Target, a peptidyl-prolyl cis-trans isomerase: MELSLGGKSMGRIMMQLYADKTPLAAENFRALCTGSTLDEGGNEKQLPKTYAQNIFHRVVPGFCLQGGDITKGNGTGGRSIYPPNSTTYRTDAWGKFKDEPFLQHSKRGLLSMANNGANQNGSQFFITLKQLPFLDGKHVVFGEVLEPDSTSAESIEHCGEGMRVIEEIMKLVEVDPKNHRPKDACRVVIEKCGSVV

Starting binder, a 120-residue nanobody: DVQLVESGGGLVQPGGSLRLSCAASGDILGIVGMGWYRQAPGKQRELVATILSNGRIHYADSVKGRFTISRDNAKNTVYLQMNSLRPEDTAVYYCNAKTLTPSLEFKDYWGQGTLVTVSS

Computed backbone of the complex, before any changes:
Amino acid sequence: MELSLGGKSMGRIMMQLYADKTPLAAENFRALCTGSTLDEGGNEKQLPKTYAQNIFHRVVPGFCLQGGDITKGNGTGGRSIYPPNSTTYRTDAWGKFKDEPFLQHSKRGLLSMANNGANQNGSQFFITLKQLPFLDGKHVVFGEVLEPDSTSAESIEHCGEGMRVIEEIMKLVEVDPKNHRPKDACRVVIEKCGSVV
Amino acid sequence: DVQLVESGGGLVQPGGSLRLSCAASGDILGIVGMGWYRQAPGKQRELVATILSNGRIHYADSVKGRFTISRDNAKNTVYLQMNSLRPEDTAVYYCNAKTLTPSLEFKDYWGQGTLVTVSS
């Protein structure tokens, strides 16, 4: 993901998804980043909505950065890539898929699903800024932001710029103190997203 | 749960000063911001000042330059220094703590309120 704050480029983050532990959440996120998935017949299917140009609509300094509402952009929407009422993907009538094994919110830089309750995973996600143990058992952790081990071009190419991109955004973003929505001049935008080849 | 203990308030003359304090205890690790609201008789409760967990501060336009919010992180206490008080600042002042719940929703906790009266 390449992120901006108020139209200013802030850098690129790379993420590792836990496809072995949370395959539904991992594939949902990957496909929303790339804009395509495979249908049940194995054919490529283009997605009508993706994370590209989507925003982080809620920014809670010191806690988390929440975004990925691909339908409403304000925290009230989102949908998964999966068809509704699917026994294969375990989705409800709105295409929300069921929870997978809960990993701990044990550190900063984790990717976790936002939801409206048990078994209601759509497209909204958050990135942790610290350990958040009170979220354990309620939100599916499905990945993490990669950290470069140096400032070398090679390390940054493979791992992105890491959590320092997000931490710099958090230093500069101004939010409404009542609802933690970024003010209009401080929109946090996913300018580009995709997968590593 | 979060418990908020307020102190300060009282009667002052126009142009005077007061300092309010509010100590938070209980489940404080989830507090994302603290601040002060006020409610004058017959009016709705309004935001006066907040300080977020990262130290960012917001003031209502009506109090900018006169009021200062600060925080002592070691004591989990916020202070509101109110200078150059005016009769229109007369209100019950409520301490607020906003928490992030396990459902990723906000929950507000309120102090008992303290009356500030600005009158000659």

The site on the target spans strand residues Arg58, Val60, Phe63 and Phe126, helical Phe134 and Leu135, and loops bearing Pro61, His139 and Pro177 to His180. Every structure and binding effect described here is a computed prediction, not a measurement. Mutations always refer to the binder, and the starting design serves as the first lead.

Trial 1 makes P102G and F106L in CDR3. Pro102 rests against target Phe134 and Lys138, with a backbone hydrogen bond to His139, while Phe106 meets target Arg58, Val60, Asn179 and His180. The variant is level with the current lead in silico and is not adopted. Gly102 keeps the backbone bond, and Leu106 retains Asn179 and His180, so the other contacts seem dispensable in this background.

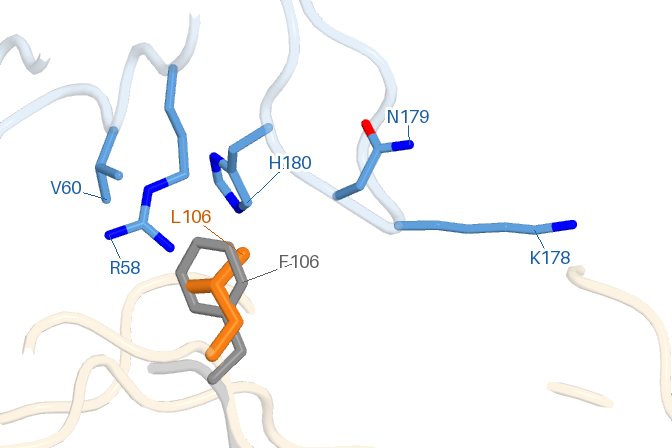
F106L near target Arg58, Val60 and His180, with the old side chain gray, the new one orange and target residues blue. Throughout, dashed lines are the polar contacts of just the one model drawn; the text counts only contacts that most of the models share.

Trial 2 combines L29D in CDR1 with S53A and N54D in CDR2. Leu29 only grazes target Phe63 and Lys130, Ser53 hydrogen-bonds to the backbone of target Pro61, and Asn54 lies against that proline. This design outperforms the current lead in silico, and all three mutations are carried forward. Asp29 stays peripheral, Asp54 remains on Pro61, and Ala53 settles against Phe63. Binder Leu52 and Arg56 also gain Pro61, Arg56 trades its bond to the target Lys171 backbone for one to Met170, and Pro102 leaves Phe134. A better-seated CDR2 may explain the gain, though no mutation is isolated.

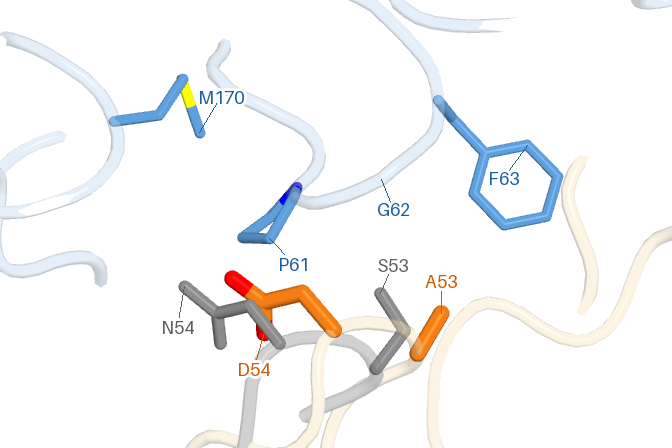
S53A and N54D beside target Pro61, Gly62 and Phe63.

Trial 3 introduces R56K and H58Y in CDR2. Binder Arg56 touches target Pro61 and bonds to the backbone of Met170 and Val173, and binder His58 leans on target Pro177. The score shows no real change, so the current lead stands. Lys56 keeps those contacts and adds the Lys171 backbone, while Tyr58 keeps Pro177 and hydrogen-bonds to Glu174 and the Val175 backbone. The added bonds may only repay the cost of displacing water.

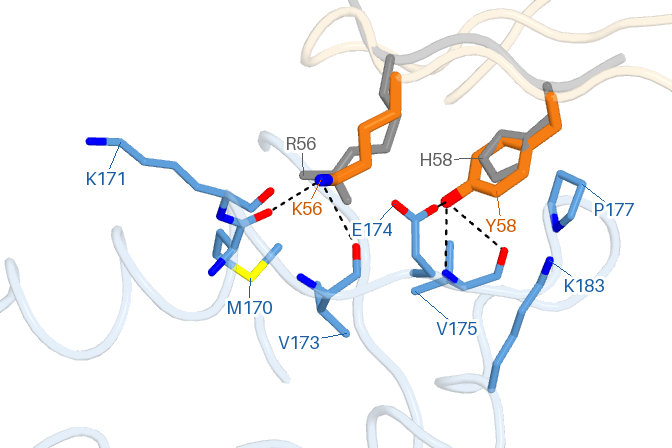
R56K and H58Y along target Met170, Val173, Glu174 and Pro177.

Trial 4 pairs D29G and G30A in CDR1 with K98R in CDR3. Asp29 and Gly30 skim target Phe63, and Lys98 lies along target Lys178, bonding to its backbone. The result is inferior by the score. Gly29 and Ala30 remain marginal, and Arg98 keeps the bond but loses the packing. Binder Val32, Thr50 and Phe106 lose target His180, Pro177 and Asn179, respectively, perhaps because the bulkier guanidinium disturbs the fit against this loop.

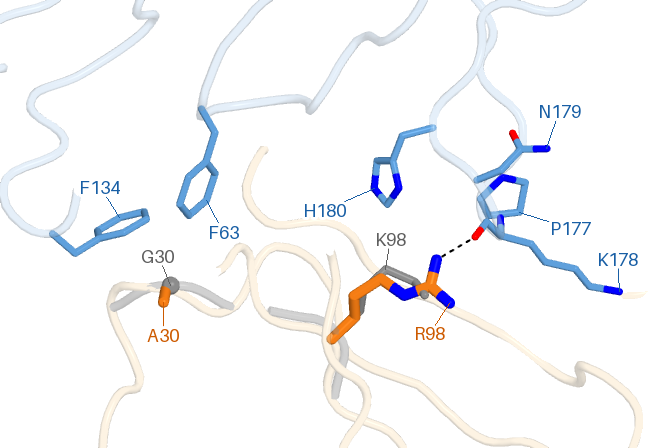
K98R and G30A with target Phe63, Phe134, Lys178 and His180.

Trial 5 tests G30T and K98Q, again replacing the glycine near target Phe63 and the lysine on target Lys178. By the score it is superior, and it becomes the current lead with both mutations. Thr30 reaches target Phe134, while Gln98 preserves the Lys178 backbone bond and adds a hydrogen bond to His180. Threonine offers a methyl group to an aromatic ring, and glutamine can bond without placing a positive charge beside a lysine. Either could account for the gain.

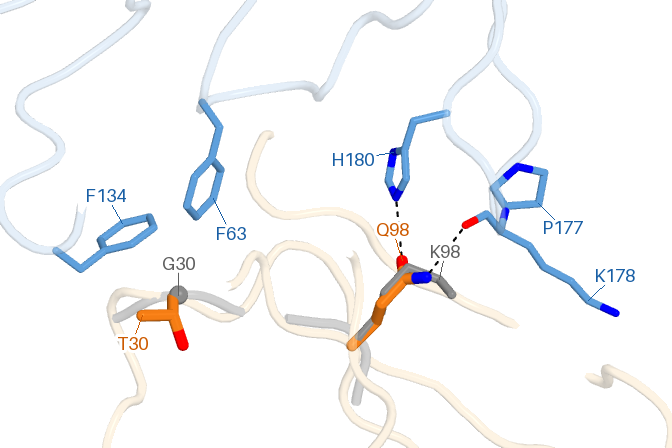
K98Q and G30T with target Phe134, Lys178 and His180.

Trial 6 makes T30G, D54A and, in CDR3, L100F. Thr30 and Leu100 both contact target Phe134, and Asp54 contacts target Pro61. The design underperforms by a wide margin in silico. Gly30 gives up firm contact, Ala54 stays on Pro61, and Phe100 spreads onto Phe63 and Cys64. Binder Val32 loses His180 and Ala53 loses Phe63, suggesting that the new ring crowds its neighbors, although removing the threonine or aspartate may also matter.

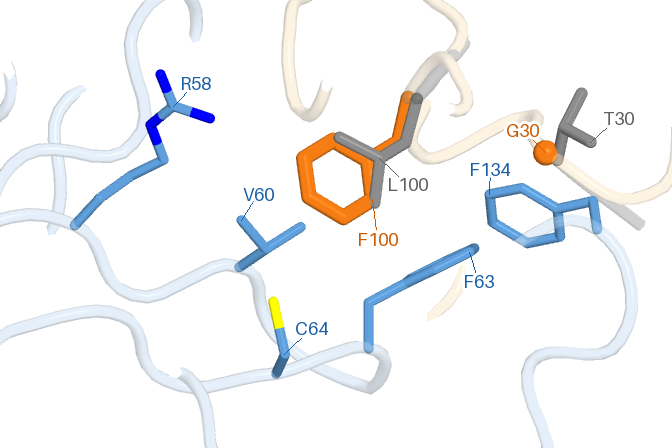
L100F and T30G near target Phe63, Cys64 and Phe134.

Trial 7 changes two CDR3 leucines through L100V and L104S. Leu100 meets target Phe134, while Leu104 sits among target Ala114, Phe126, Leu135 and His139 and makes a backbone bond to Arg58. The variant is far inferior by the score. Val100 still reaches Phe134, but Ser104 has only glancing contacts and no such bond, and binder Val32 loses His180. Vacating a largely hydrophobic pocket is a likely cause, though the valine may share responsibility.

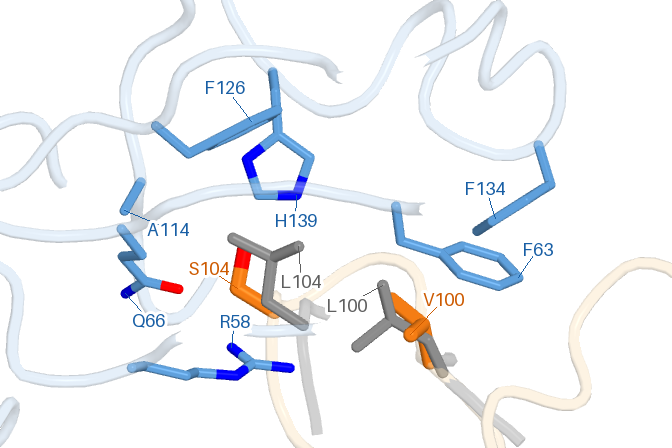
L104S and L100V with target Arg58, Ala114, Phe126, Phe134 and His139.

Trial 8 applies V32I in CDR1 and A53V in CDR2. Val32 nestles against target Val60, Phe63 and His180, and Ala53 against Phe63. In silico, the pair underperforms the current lead. Both larger residues keep the same partners, but binder Thr50 parts from target Pro177. The extra bulk may push the binder slightly away from a surface it already fits.

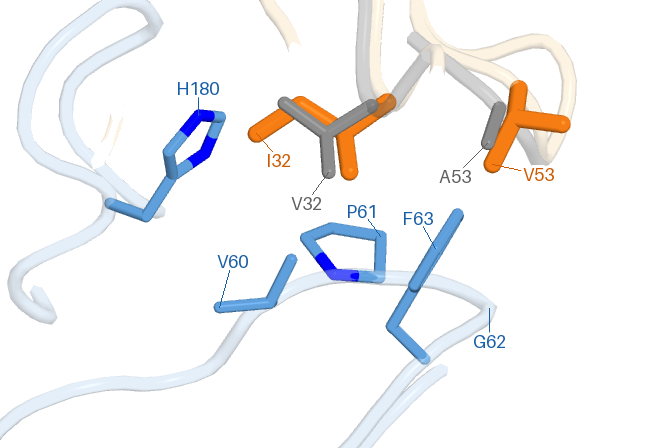
V32I and A53V against target Val60, Phe63 and His180.

Trial 9 brings together H58N, P102N and F106H. Binder His58 rests on target Pro177, the Pro102 backbone bonds to target His139, and Phe106 covers target Arg58, Val60 and His180. The score rates this design much inferior. Asn58 hardly reaches Pro177, and binder Leu52 loses His180. Asn102 keeps its backbone bond and touches Lys138, while His106 hydrogen-bonds to Arg58 and His180 but leaves Val60. The polar gains apparently fail to offset the lost packing.

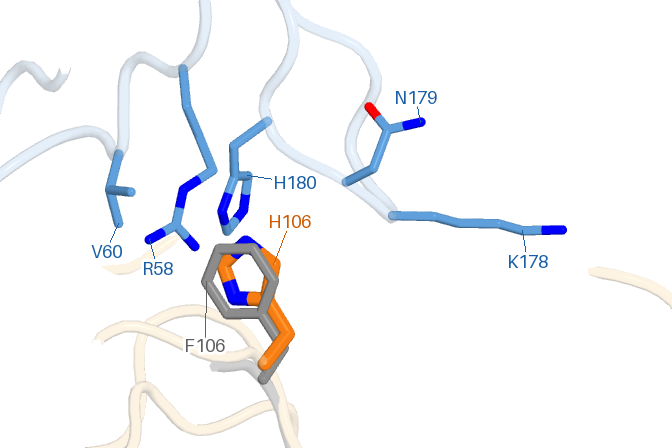
F106H among target Arg58, Val60, Asn179 and His180.

Trial 10 examines D29S and P102A. Asp29 brushes target Phe63, Lys130 and Phe134, and Pro102 holds target His139 through its backbone. The variant performs on a par with the current lead in silico and is set aside. Ser29 is similarly peripheral and Ala102 keeps the bond, which fits an interaction that needs no particular side chain.

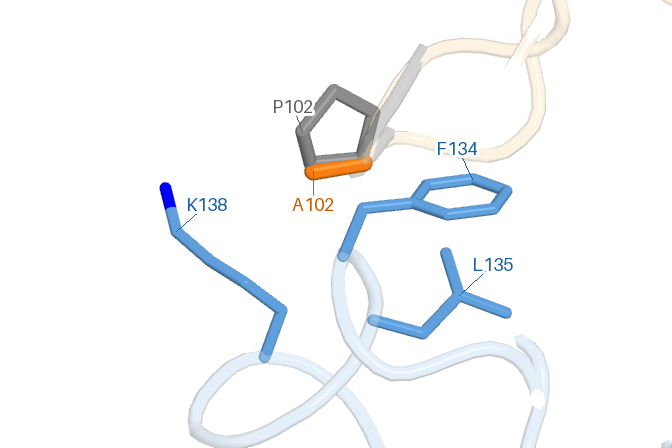
P102A near target Phe134, Leu135 and Lys138.

Trial 11 places L52A and D54E in CDR2. Leu52 bridges target Pro61 and His180, and Asp54 adjoins Pro61. A large drop leaves this design inferior by the score. Ala52 has no lasting contact with the target, while Glu54 extends to Gly62 as well as Pro61. Binder Val32 loses His180 and Ala53 loses Phe63, so the leucine may help seat its neighbors, though the longer acid could contribute to the loss.

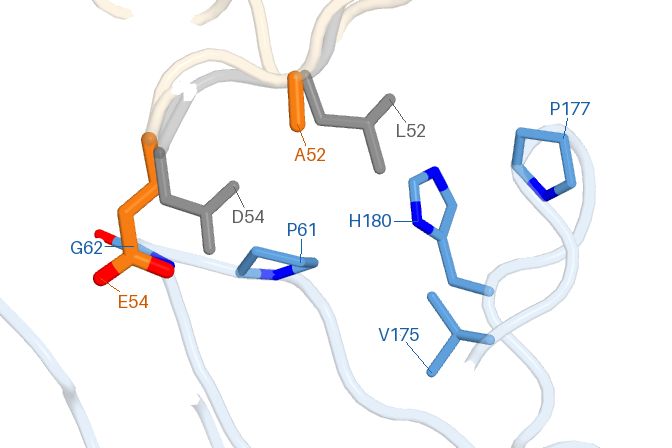
D54E and L52A with target Pro61, Gly62 and His180.

Trial 12 alters CDR1 with D29I and V32L. Asp29 lies at the fringe of the site, whereas Val32 engages target Val60, Phe63 and His180. The combination underperforms in silico. Ile29 gains target Pro133 and Phe134, but Leu32 misses His180 and binder Thr50 again loses Pro177. As in trial 8, a larger residue at position 32 may shift the binder.

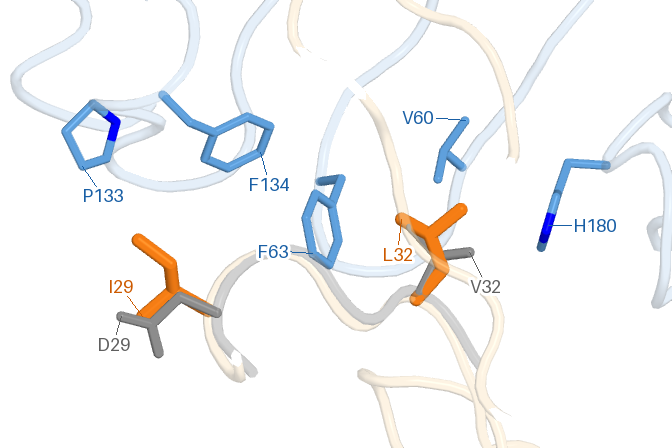
V32L and D29I with target Val60, Phe63, Pro133, Phe134 and His180.

Trial 13 joins R56N to L100V. Arg56 touches target Pro61 and bonds to the Met170 and Val173 backbone, and Leu100 contacts target Phe134. In silico, the design underperforms heavily. Asn56 makes no persistent contact, probably being too short to span a gap that arginine and lysine both cross. Val100 meets Val60, Phe63 and Phe134, but binder Val32 loses Val60 and His180, and Thr50 loses Pro177. L100V also appears in trial 7, so the cost cannot be assigned to Asn56 alone.

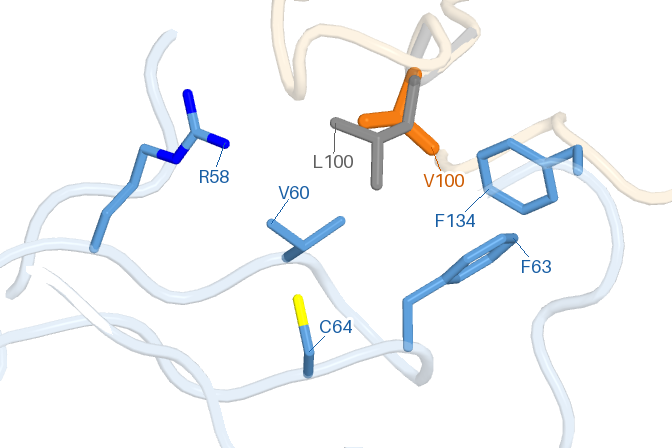
L100V beside target Val60, Phe63 and Phe134.

Trial 14 uses D54Q and F106L. Asp54 sits on target Pro61, and Phe106 on target Arg58, Val60 and His180. The score finds the variant inferior to the current lead. Gln54 moves to Gly62, and Leu106 contacts only Asn179 and His180. Because F106L was tolerated in trial 1, suspicion falls on the glutamine, although the backgrounds differ.

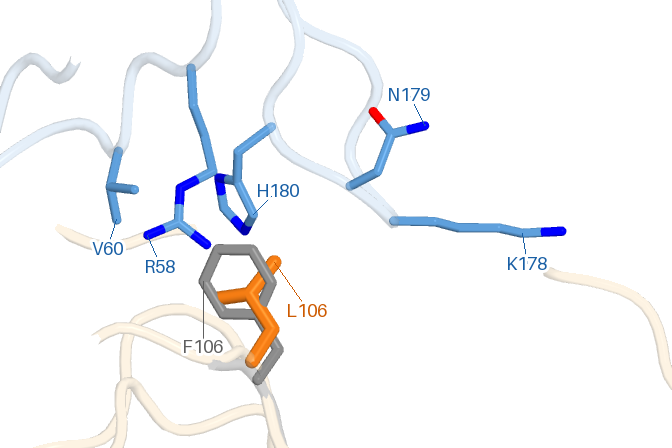
F106L near target Arg58, Val60, Asn179 and His180.

Trial 15 comprises L52A, A53F and L100Y. Leu52 contacts target Pro61 and His180, Ala53 target Phe63, and Leu100 target Phe134. This set underperforms in silico. Phe53 extends to Gly62 and Lys130, and Tyr100 adds Val60, Phe63 and Cys64, yet both Ala52 and binder Val32 lose His180. Broader aromatic coverage seems not to compensate for a weaker hold on that histidine.

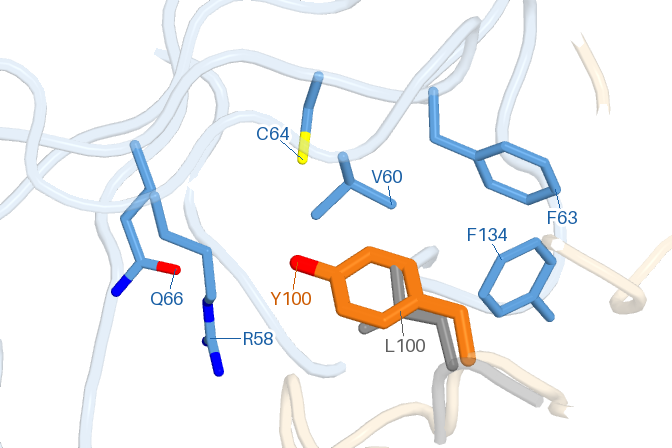
L100Y against target Val60, Phe63, Cys64 and Phe134.

Trial 16 couples V32F with T101I in CDR3. Val32 fits against target Val60, Phe63 and His180, and Thr101 lightly touches target Phe134 and Leu135. Relative to the current lead, it is inferior by the score. Ile101 stays marginal and Phe32 adds Pro61, but binder Thr50 loses Pro177, Arg56 loses Pro61, and Gln98 loses its Lys178 bond. Crowding at position 32 is again plausible.

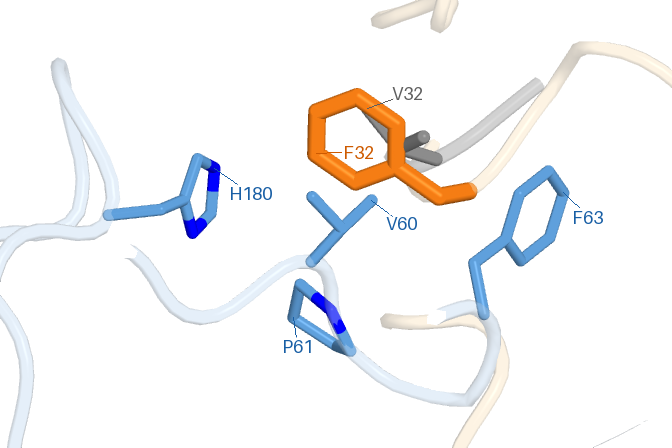
V32F among target Val60, Pro61, Phe63 and His180.

Trial 17 makes D54V and L100Q, replacing the residues on target Pro61 and Phe134, respectively. The variant underperforms markedly in silico. Val54 keeps Pro61, Gln100 meets Phe63 and Phe134, and binder Glu105 gains a salt bridge to target Arg58. However, binder Leu52 loses His180 and Ala53 loses Phe63. An amide may be poorly suited to this aromatic patch, and losing the aspartate may unsettle CDR2.

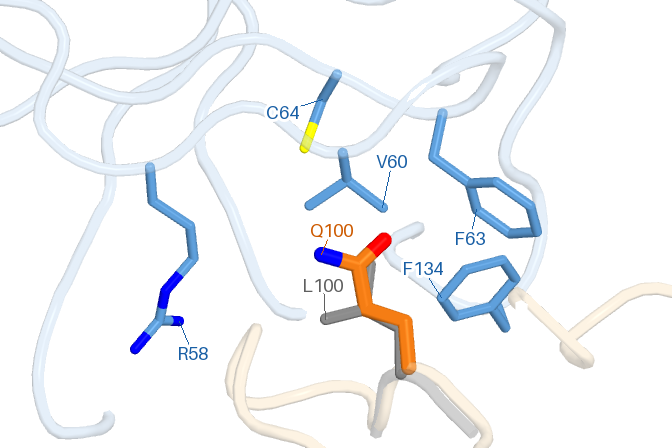
L100Q beside target Val60, Phe63 and Phe134.

The best design overall is that of trial 5, carrying L29D, G30T, S53A, N54D and K98Q. It is far superior to the start by the score, and its interface is predicted with moderate confidence.

Final binder: DVQLVESGGGLVQPGGSLRLSCAASGDIDTIVGMGWYRQAPGKQRELVATILADGRIHYADSVKGRFTISRDNAKNTVYLQMNSLRPEDTAVYYCNAQTLTPSLEFKDYWGQGTLVTVSS

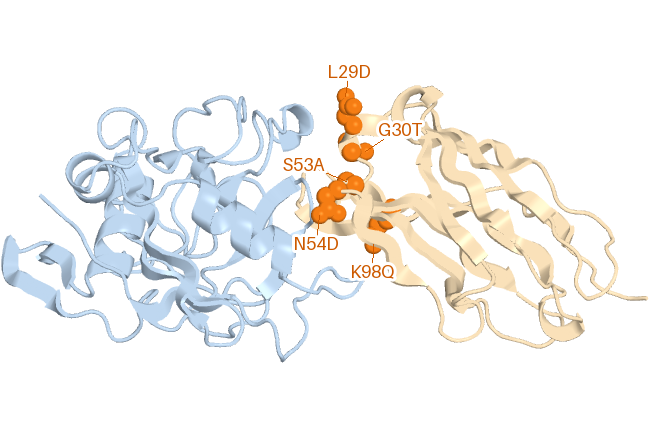
The final complex, with the target pale blue, the binder pale orange and side chains that differ from the start as orange spheres.

For this target, the predictions favor closely fitted aliphatic side chains on the binder: Leu104 in the pocket by target Phe126, Leu100 on Phe134, Leu52 across Pro61 and His180, and compact Val32 and Ala53 on Phe63. Around these, they favor binder Thr30 against Phe134, a neutral Gln98 bonding to Lys178 and His180, and a short acidic Asp54 beside Pro61. Binder position 56 appears to need a long donor, arginine or lysine, to reach the target backbone at Met170 and Val173. A ring at binder position 58 suits Pro177, and a nonpolar residue suits position 106, while positions 29 and 102 tolerate some small substitutes.

The predictions disfavor enlarging binder position 32, shortening 52, 56 or 104, and replacing Asp54 or Leu100, although each inference rests on combined mutations. They give little reward for added contacts that come at the expense of those with target Phe63, Pro177 and His180.